Target, a eukaryotic peptidyl-prolyl cis-trans isomerase: MSQVRASHLLIKHRGSRRPASRLSDNITRSKEEAIEILLGLRAKIVAGEARFEDLSVQYSDCSSGSRGGDLGPFGRGMMQKPFEDATYALQVGELSGVVDTDSGVHVILRTA

Starting design, a 69-residue minibinder: QQQQEEEEEELEDFIEDIPMQPPYARKLRRMLREMRRRGLPAEDMEYYYERFMEREARRQARRRRRRRR

Here is the predicted structure of the unmutated complex.
Amino acid sequence: MSQVRASHLLIKHRGSRRPASRLSDNITRSKEEAIEILLGLRAKIVAGEARFEDLSVQYSDCSSGSRGGDLGPFGRGMMQKPFEDATYALQVGELSGVVDTDSGVHVILRTA
Amino acid sequence: QQQQEEEEEELEDFIEDIPMQPPYARKLRRMLREMRRRGLPAEDMEYYYERFMEREARRQARRRRRRRR
């Protein structure tokens, strides 16, 4: 398997590479708090209470959130390693656990 | 001048959030800067991003086939 496609939902924290987003000029929450927020959102998706794409629009600190979190196709070597490894371990349609990168903390949905 | 600064800030915000490896982030940044300098609309940034990702993913797949065949 050489290519995957994935969407993600990013929650930033004060240690993120750029602690600001379309949602906030200054992100001050701790990484621990960001993980708690992210797990709450993940639980809603798993329970069928909300759609991944809708929560990405509402809560993702990534610019991709406005389009449901879609990051397009990528291969190995293109994304940060923790993100890559988590995505390649998923089946299509599967959600990751919490993934930690320089950008912040993510949940990943593999779409292809 | 003010428009240029807003466009540059928008570009950096767009790129910095994606968990991309630095060489690919640099390539994408150069491409989007050149696109914006040529007057291509900012609203097309996501479209050009996806084309970039598709192209680079295909190049990566082709290199792996040649190396490992």

The target's site has a basic patch (K12, R17, R18), a hydrophobic region (L71, M78, M79, F83) and a short helix carrying S63 and R67. The binder lays its first helix against the basic patch and the following loop across the hydrophobic region, while its third helix runs from the target's R67 toward P73. All structures and binding outcomes here come from computation, not measurement. Each mutant is built on the baseline, the best design so far.

Can I order D13Q, D17Y and E46T together without expecting to lose binding?

Result: No, predicted binding drops sharply, and the baseline stays. The binder's D13 forms a salt bridge with target R18, D17 with K12 and R18, and E46 with R67. The mutant removes all these negative charges and cannot be placed reliably on the target. Lost charge pairing is a plausible cause, though no single mutation can be blamed.

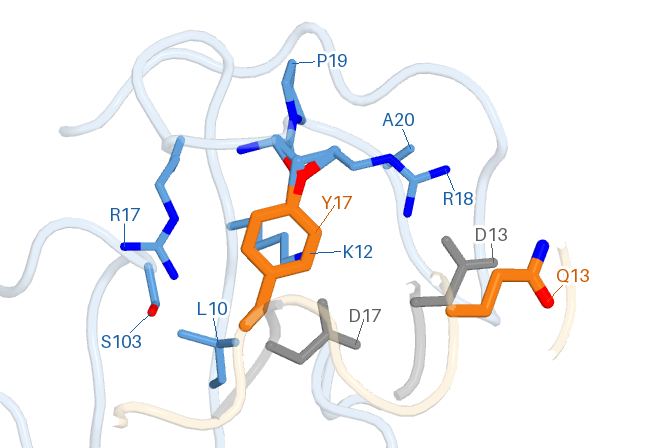
D17Y and D13Q near target K12, R17 and R18, with old side chains gray, new ones orange and target residues blue. The close-ups each come from a single predicted structure, whose polar contacts are dashed; the text counts only contacts that most of the models share.

If I18F and M20L were the only differences from the baseline, would predicted binding remain the same?

Result: No, it would increase, and this mutant becomes the baseline. In the binder's loop, I18 lies against target L71 and M79, whereas F18 reaches C62 and L71. L20 settles onto target M79, which M20 only grazes, and the binder's D17 gains a hydrogen bond to the side chain of target S63. The pair probably seats the loop more snugly.

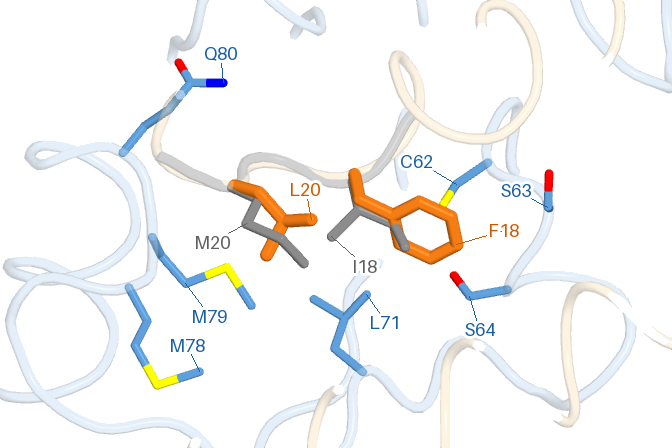
I18F and M20L with target C62, L71 and M79.

Is the predicted effect of E16L and E46N on affinity positive, negative or null?

Result: Positive, and both mutations are carried forward. At the end of the first helix, L16 rests on target R17 and R18 as E16 does, with its backbone now bonding to R17 instead of S103. In the third helix, N46 gives up the salt bridge to target R67 but keeps a hydrogen bond to S66 and adds one to the S63 backbone. Neither position appears to need a negative charge.

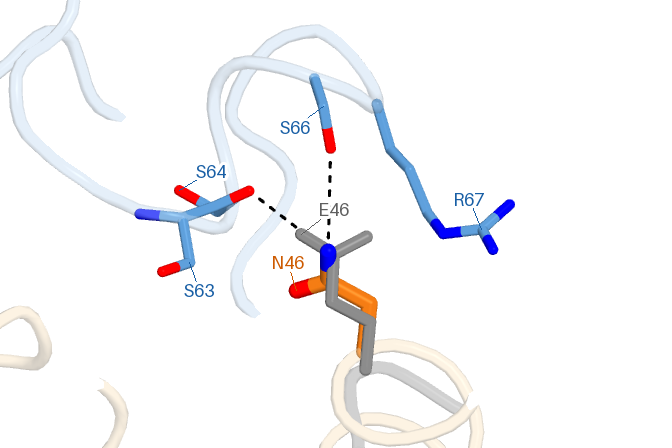
E46N beside target S63, S66 and R67.

Would F18S and P19H be expected to strengthen the binder's grip?

Result: No, the predicted grip is far weaker, and the baseline stands. Serine is too small to replace F18 against target C62, S63 and L71. H19 keeps the backbone hydrogen bond to target Q80 but turns toward H8, C62 and S103, abandoning proline's contacts with L71, M79, F83 and H106. The binder's D17 also loses hold of target S63. Polar side chains seem a poor match for this largely hydrophobic pocket.

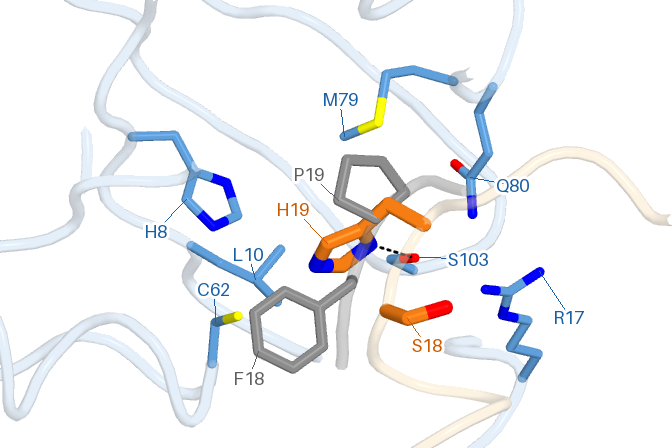
P19H and F18S among target H8, C62, M79 and S103.

Are F18Y, P19I and E43D predicted to harm or help the complex?

Result: They are predicted to harm it, so none is kept. Y18 retains phenylalanine's contacts and adds a hydrogen bond to the backbone of target S64. I19 still meets target M79, F83 and H106, and picks up Q80 and T101 while losing L71. Binder position 43 makes no lasting contact either way. The contacts do not readily explain the decline; losing proline's rigid ring is one possibility.

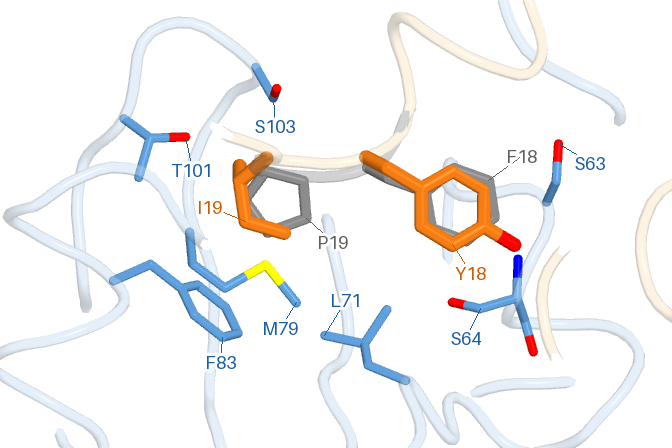
P19I and F18Y with target S64, L71, F83 and T101.

Can I order F18L and P19G and expect binding to hold?

Result: No, predicted binding falls steeply, and the baseline is unchanged. L18 only brushes target L71 and M79, and the backbone hydrogen bond to R17 disappears. G19 keeps its backbone bond to target Q80 but has no side chain to set against F83 or H106. The likely result is an underfilled pocket and a floppier loop.

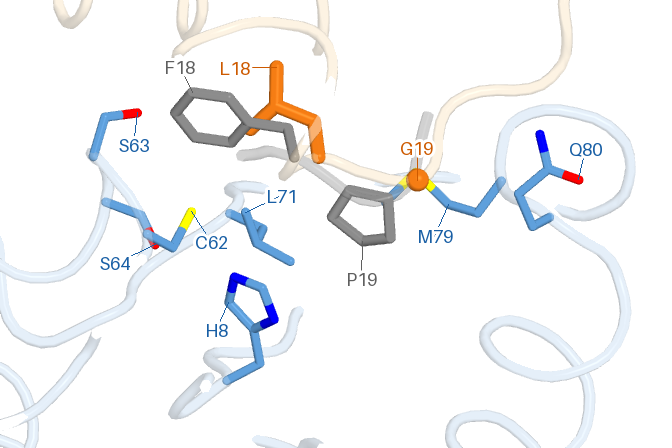
P19G and F18L near target C62, L71, M79 and Q80.

With L16Y, L20Y and A57L as the only differences, would modelled binding stay the same?

Result: No, it would decrease greatly, so the mutations are dropped. Y16 still lies on target R17 and R18, and Y20 on M79. In the third helix, L57 extends alanine's contact with target P73 to Q3, F74 and M78. Meanwhile the binder's D17 and N46 each lose a hydrogen bond to target S63. The added bulk may shift the binder out of position, but the responsible mutation is unclear.

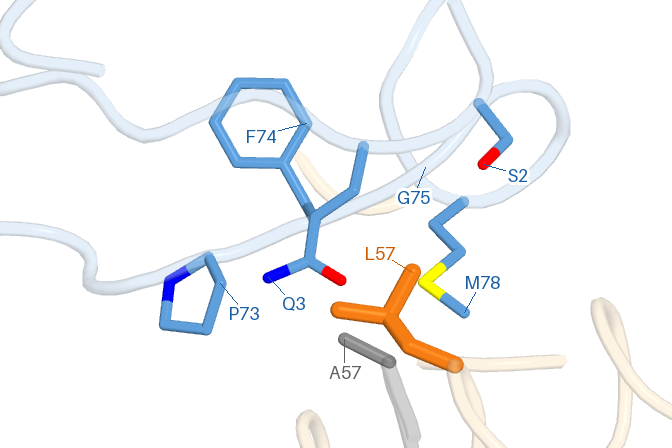
A57L against target Q3, P73, F74 and M78.

Is the computed effect of P19V, L20M and A61P on affinity positive, negative or null?

Result: Strongly negative, and the baseline remains. V19 reaches target M79, Q80 and F83 but misses L71 and H106, while M20 makes only glancing contact where L20 rests on M79. P61 puts a helix breaker in the third helix, and the binder's neighboring Q60 loses its hydrogen bond to target Q3. Any of these could contribute.

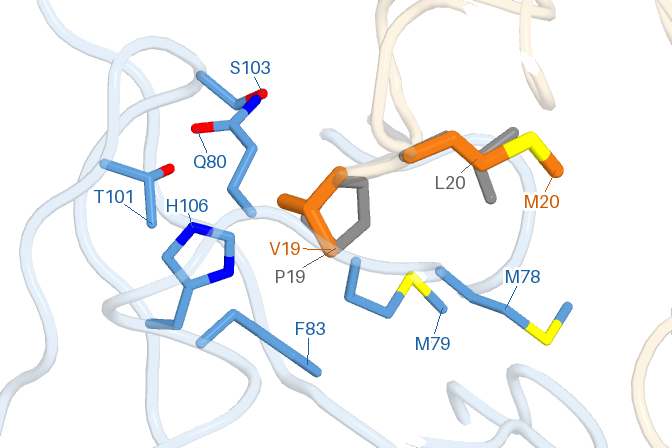
P19V and L20M near target M79, F83 and H106.

Would L16A, Q60N and R64L strengthen the predicted grip?

Result: Yes, predicted binding strengthens, and this is the new baseline. A16 gives up packing against target R17, but its backbone bonds to both R17 and S103. N60 preserves glutamine's hydrogen bonds to target Q3 and the R76 backbone, and the binder's A61 now rests on Q3. L64 has no stable contact, replacing an arginine that skims target S2 and R76. A closer backbone fit or less charge repulsion could explain the gain, which belongs to the set as a whole.

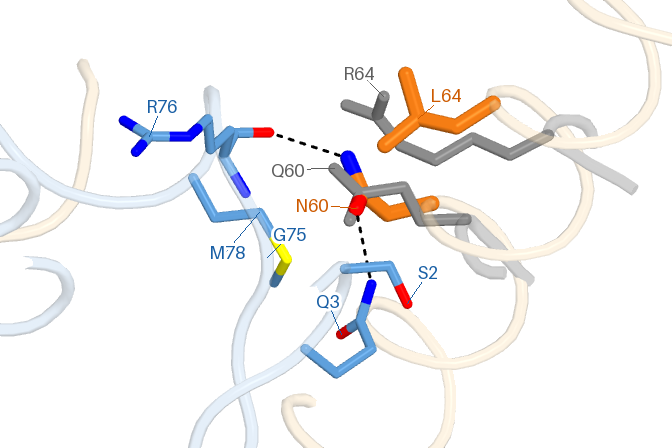
Q60N and R64L near target S2, Q3 and R76.

Are P22D and R63Y expected to be harmful or helpful?

Result: Neither; the prediction is roughly neutral, and the baseline stays. The binder's P22, at the start of the second helix, and R63, in the third, have no persistent contact with the target. D22 comes only fleetingly near target R17, and Y63 finds no partner, which probably explains the indifference.

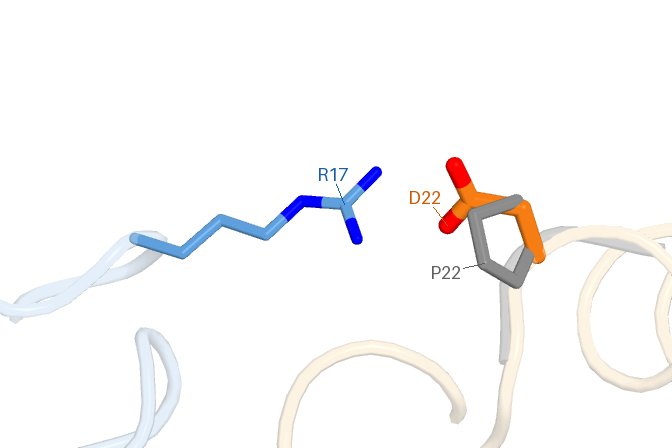
P22D with target R17.

Can I order E12D and E50M without a predicted loss of binding?

Result: Yes, predicted binding holds steady, though the mutant is not adopted. Binder position 12 stays clear of the target with either acid. In the third helix, M50 trades glutamate's salt bridge with target R67 for packing against D70, L71 and G72. The bridge may be worth little, or the new packing may compensate.

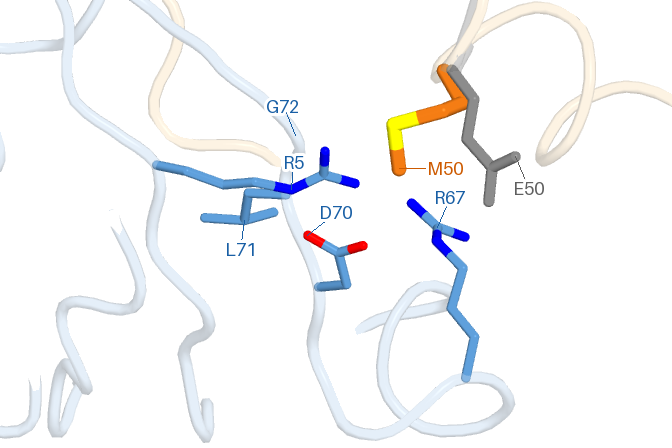
E50M among target R67, D70, L71 and G72.

If Q21G and P23F were the only differences, would computed binding remain the same?

Result: Yes, about the same, so the baseline is retained. The loop's Q21 lies along target M78, M79 and Q80 and hydrogen-bonds to the M79 backbone. Glycine loses all this but keeps the backbone-to-backbone bond with M78, suggesting that the main chain matters more here. Binder position 23 makes no lasting contact as proline or phenylalanine.

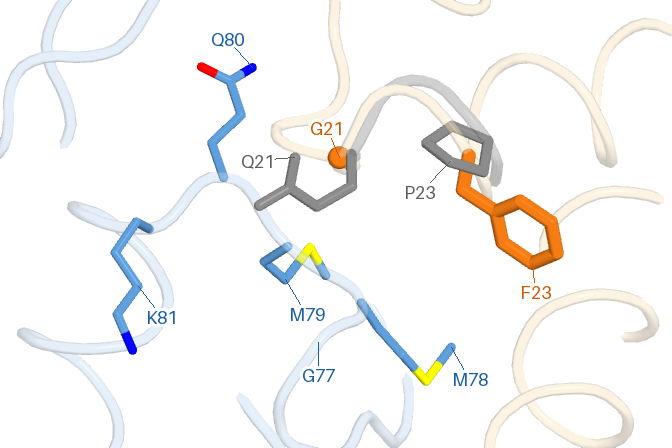
Q21G and P23F beside target M78, M79 and Q80.

Is the predicted effect of E50M and A61E on affinity positive, negative or null?

Result: Essentially null, and neither is kept. M50 again leaves target R67, this time for D70 and G72, while E61 rests on target Q3 just as alanine does. The repeat supports the idea that binder position 50 can do without its charge.

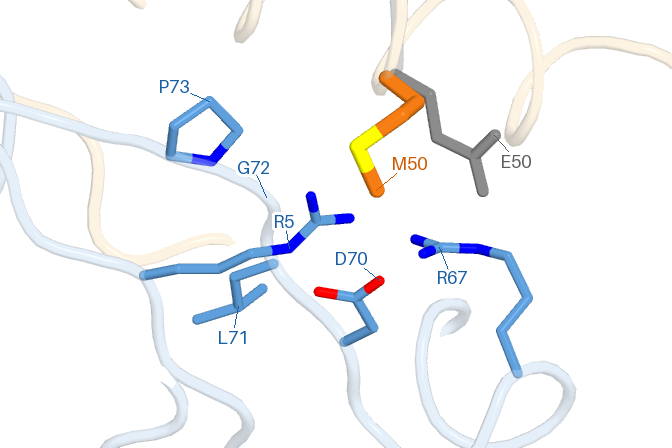
E50M near target R67, D70 and G72.

Would Q21G and E43S tighten the modelled grip?

Result: No, predicted binding stays roughly where it is, as does the baseline. G21 again keeps only the backbone bond to target M78, and the binder's P19 regains contact with target L71. Position 43 remains off the interface. Glutamine's side chain again looks dispensable.

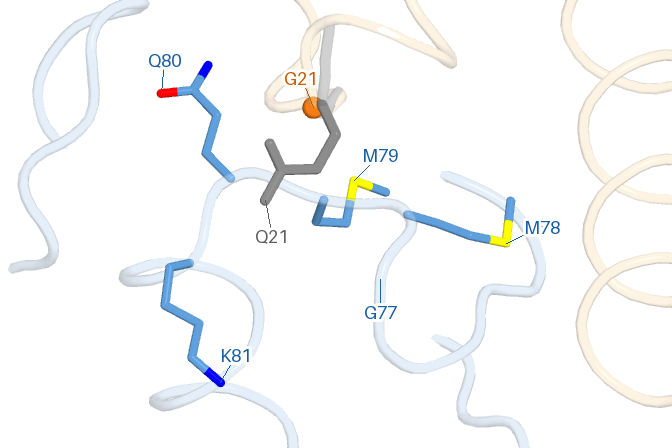
Q21G alongside target M78, M79 and Q80.

Are Q21I and E50W harmful or helpful to the predicted complex?

Result: Neither; they are about neutral and are not carried forward. I21 preserves the backbone bond to target M78 and lies against M78 and M79. W50 still leans on target R67, exchanging the salt bridge for a hydrogen bond to the D70 backbone. Both positions appear to accept quite different side chains.

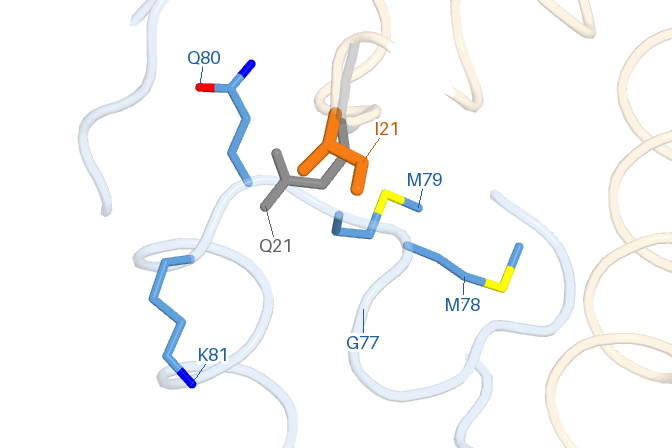
Q21I next to target M78, M79 and Q80.

Can I order P19G and Q21K without expecting weaker binding?

Result: No, predicted binding drops heavily, and the baseline holds. G19 loses proline's packing against target M79, F83 and H106, and the binder's D17 loses its hydrogen bonds to target S63. K21 keeps the backbone bond to target M78 and contacts G77, M78 and M79. Since position 21 tolerates glycine and isoleucine, P19G is the likelier culprit, although lysine's charge is not tested separately.

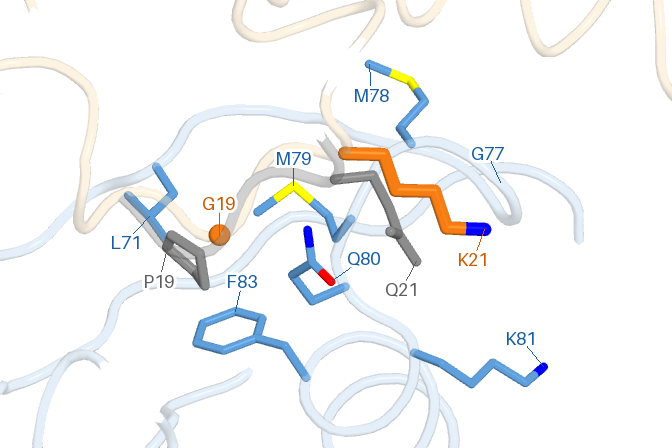
Q21K and P19G near target G77, M78, M79 and F83.

If D17P and Y24K were the only differences, would predicted binding remain the same?

Result: No, it would decrease drastically, and the mutations are discarded. The binder's D17 forms a salt bridge with target K12 and hydrogen-bonds to S63, while Y24, in the second helix, covers target M78. Proline cannot offer aspartate's charge or side-chain hydrogen bonds, and lysine brings charge to a hydrophobic contact. The mutant has no dependable modelled position, so these explanations are inferred from the baseline alone.

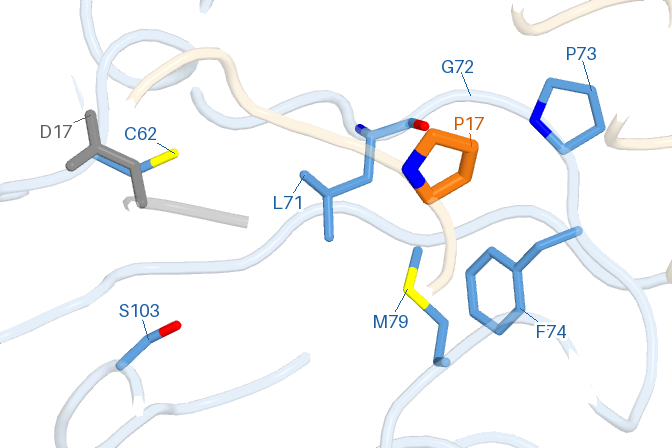
D17P, with the mutant laid onto the baseline's pose, near target C62, L71 and S103.

The best design overall carries E16A, I18F, M20L, E46N, Q60N and R64L, and is predicted to bind far better than the start, with a confidently modelled interface.

Final design: QQQQEEEEEELEDFIADFPLQPPYARKLRRMLREMRRRGLPAEDMNYYYERFMEREARRNARRLRRRRR

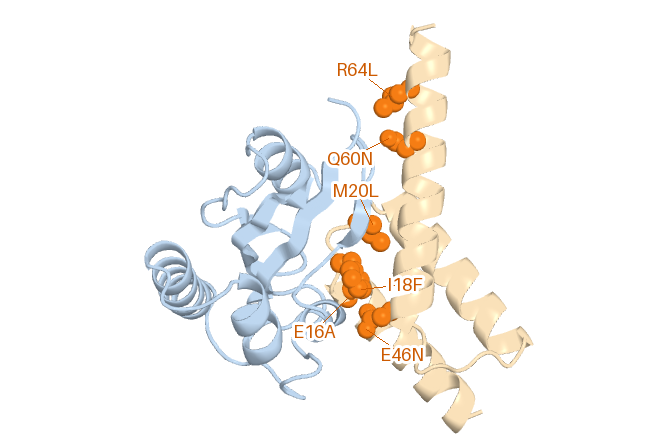
The final complex, with the target pale blue, the binder pale orange and side chains that differ from the start as orange spheres.

The predictions favor a binder anchored by positions 17 to 20: aspartate at 17 for target K12 and S63, phenylalanine at 18 for C62 and L71, proline at 19 for M79, F83 and H106, and leucine at 20 for M79. Backbone hydrogen bonds from binder positions 19 and 21 to target Q80 and M78 hold the loop alongside. Around this core, the best design keeps acids at 9 and 13 for target R18, a small residue at 16, Y24 and M53 on target M78, Y49 on L71, and neutral amides at 46 and 60.

Binder positions 21 and 50 appear permissive, as do the peripheral positions 12, 22, 23, 43 and 63. The predictions disfavor replacing the binder's P19 or D17, shrinking F18, and adding bulk at 16, 20 and 57 together. Every mutant combines mutations, so these preferences are inferred; the most consistent is proline at 19, since every mutant without it is predicted to bind less well than its baseline.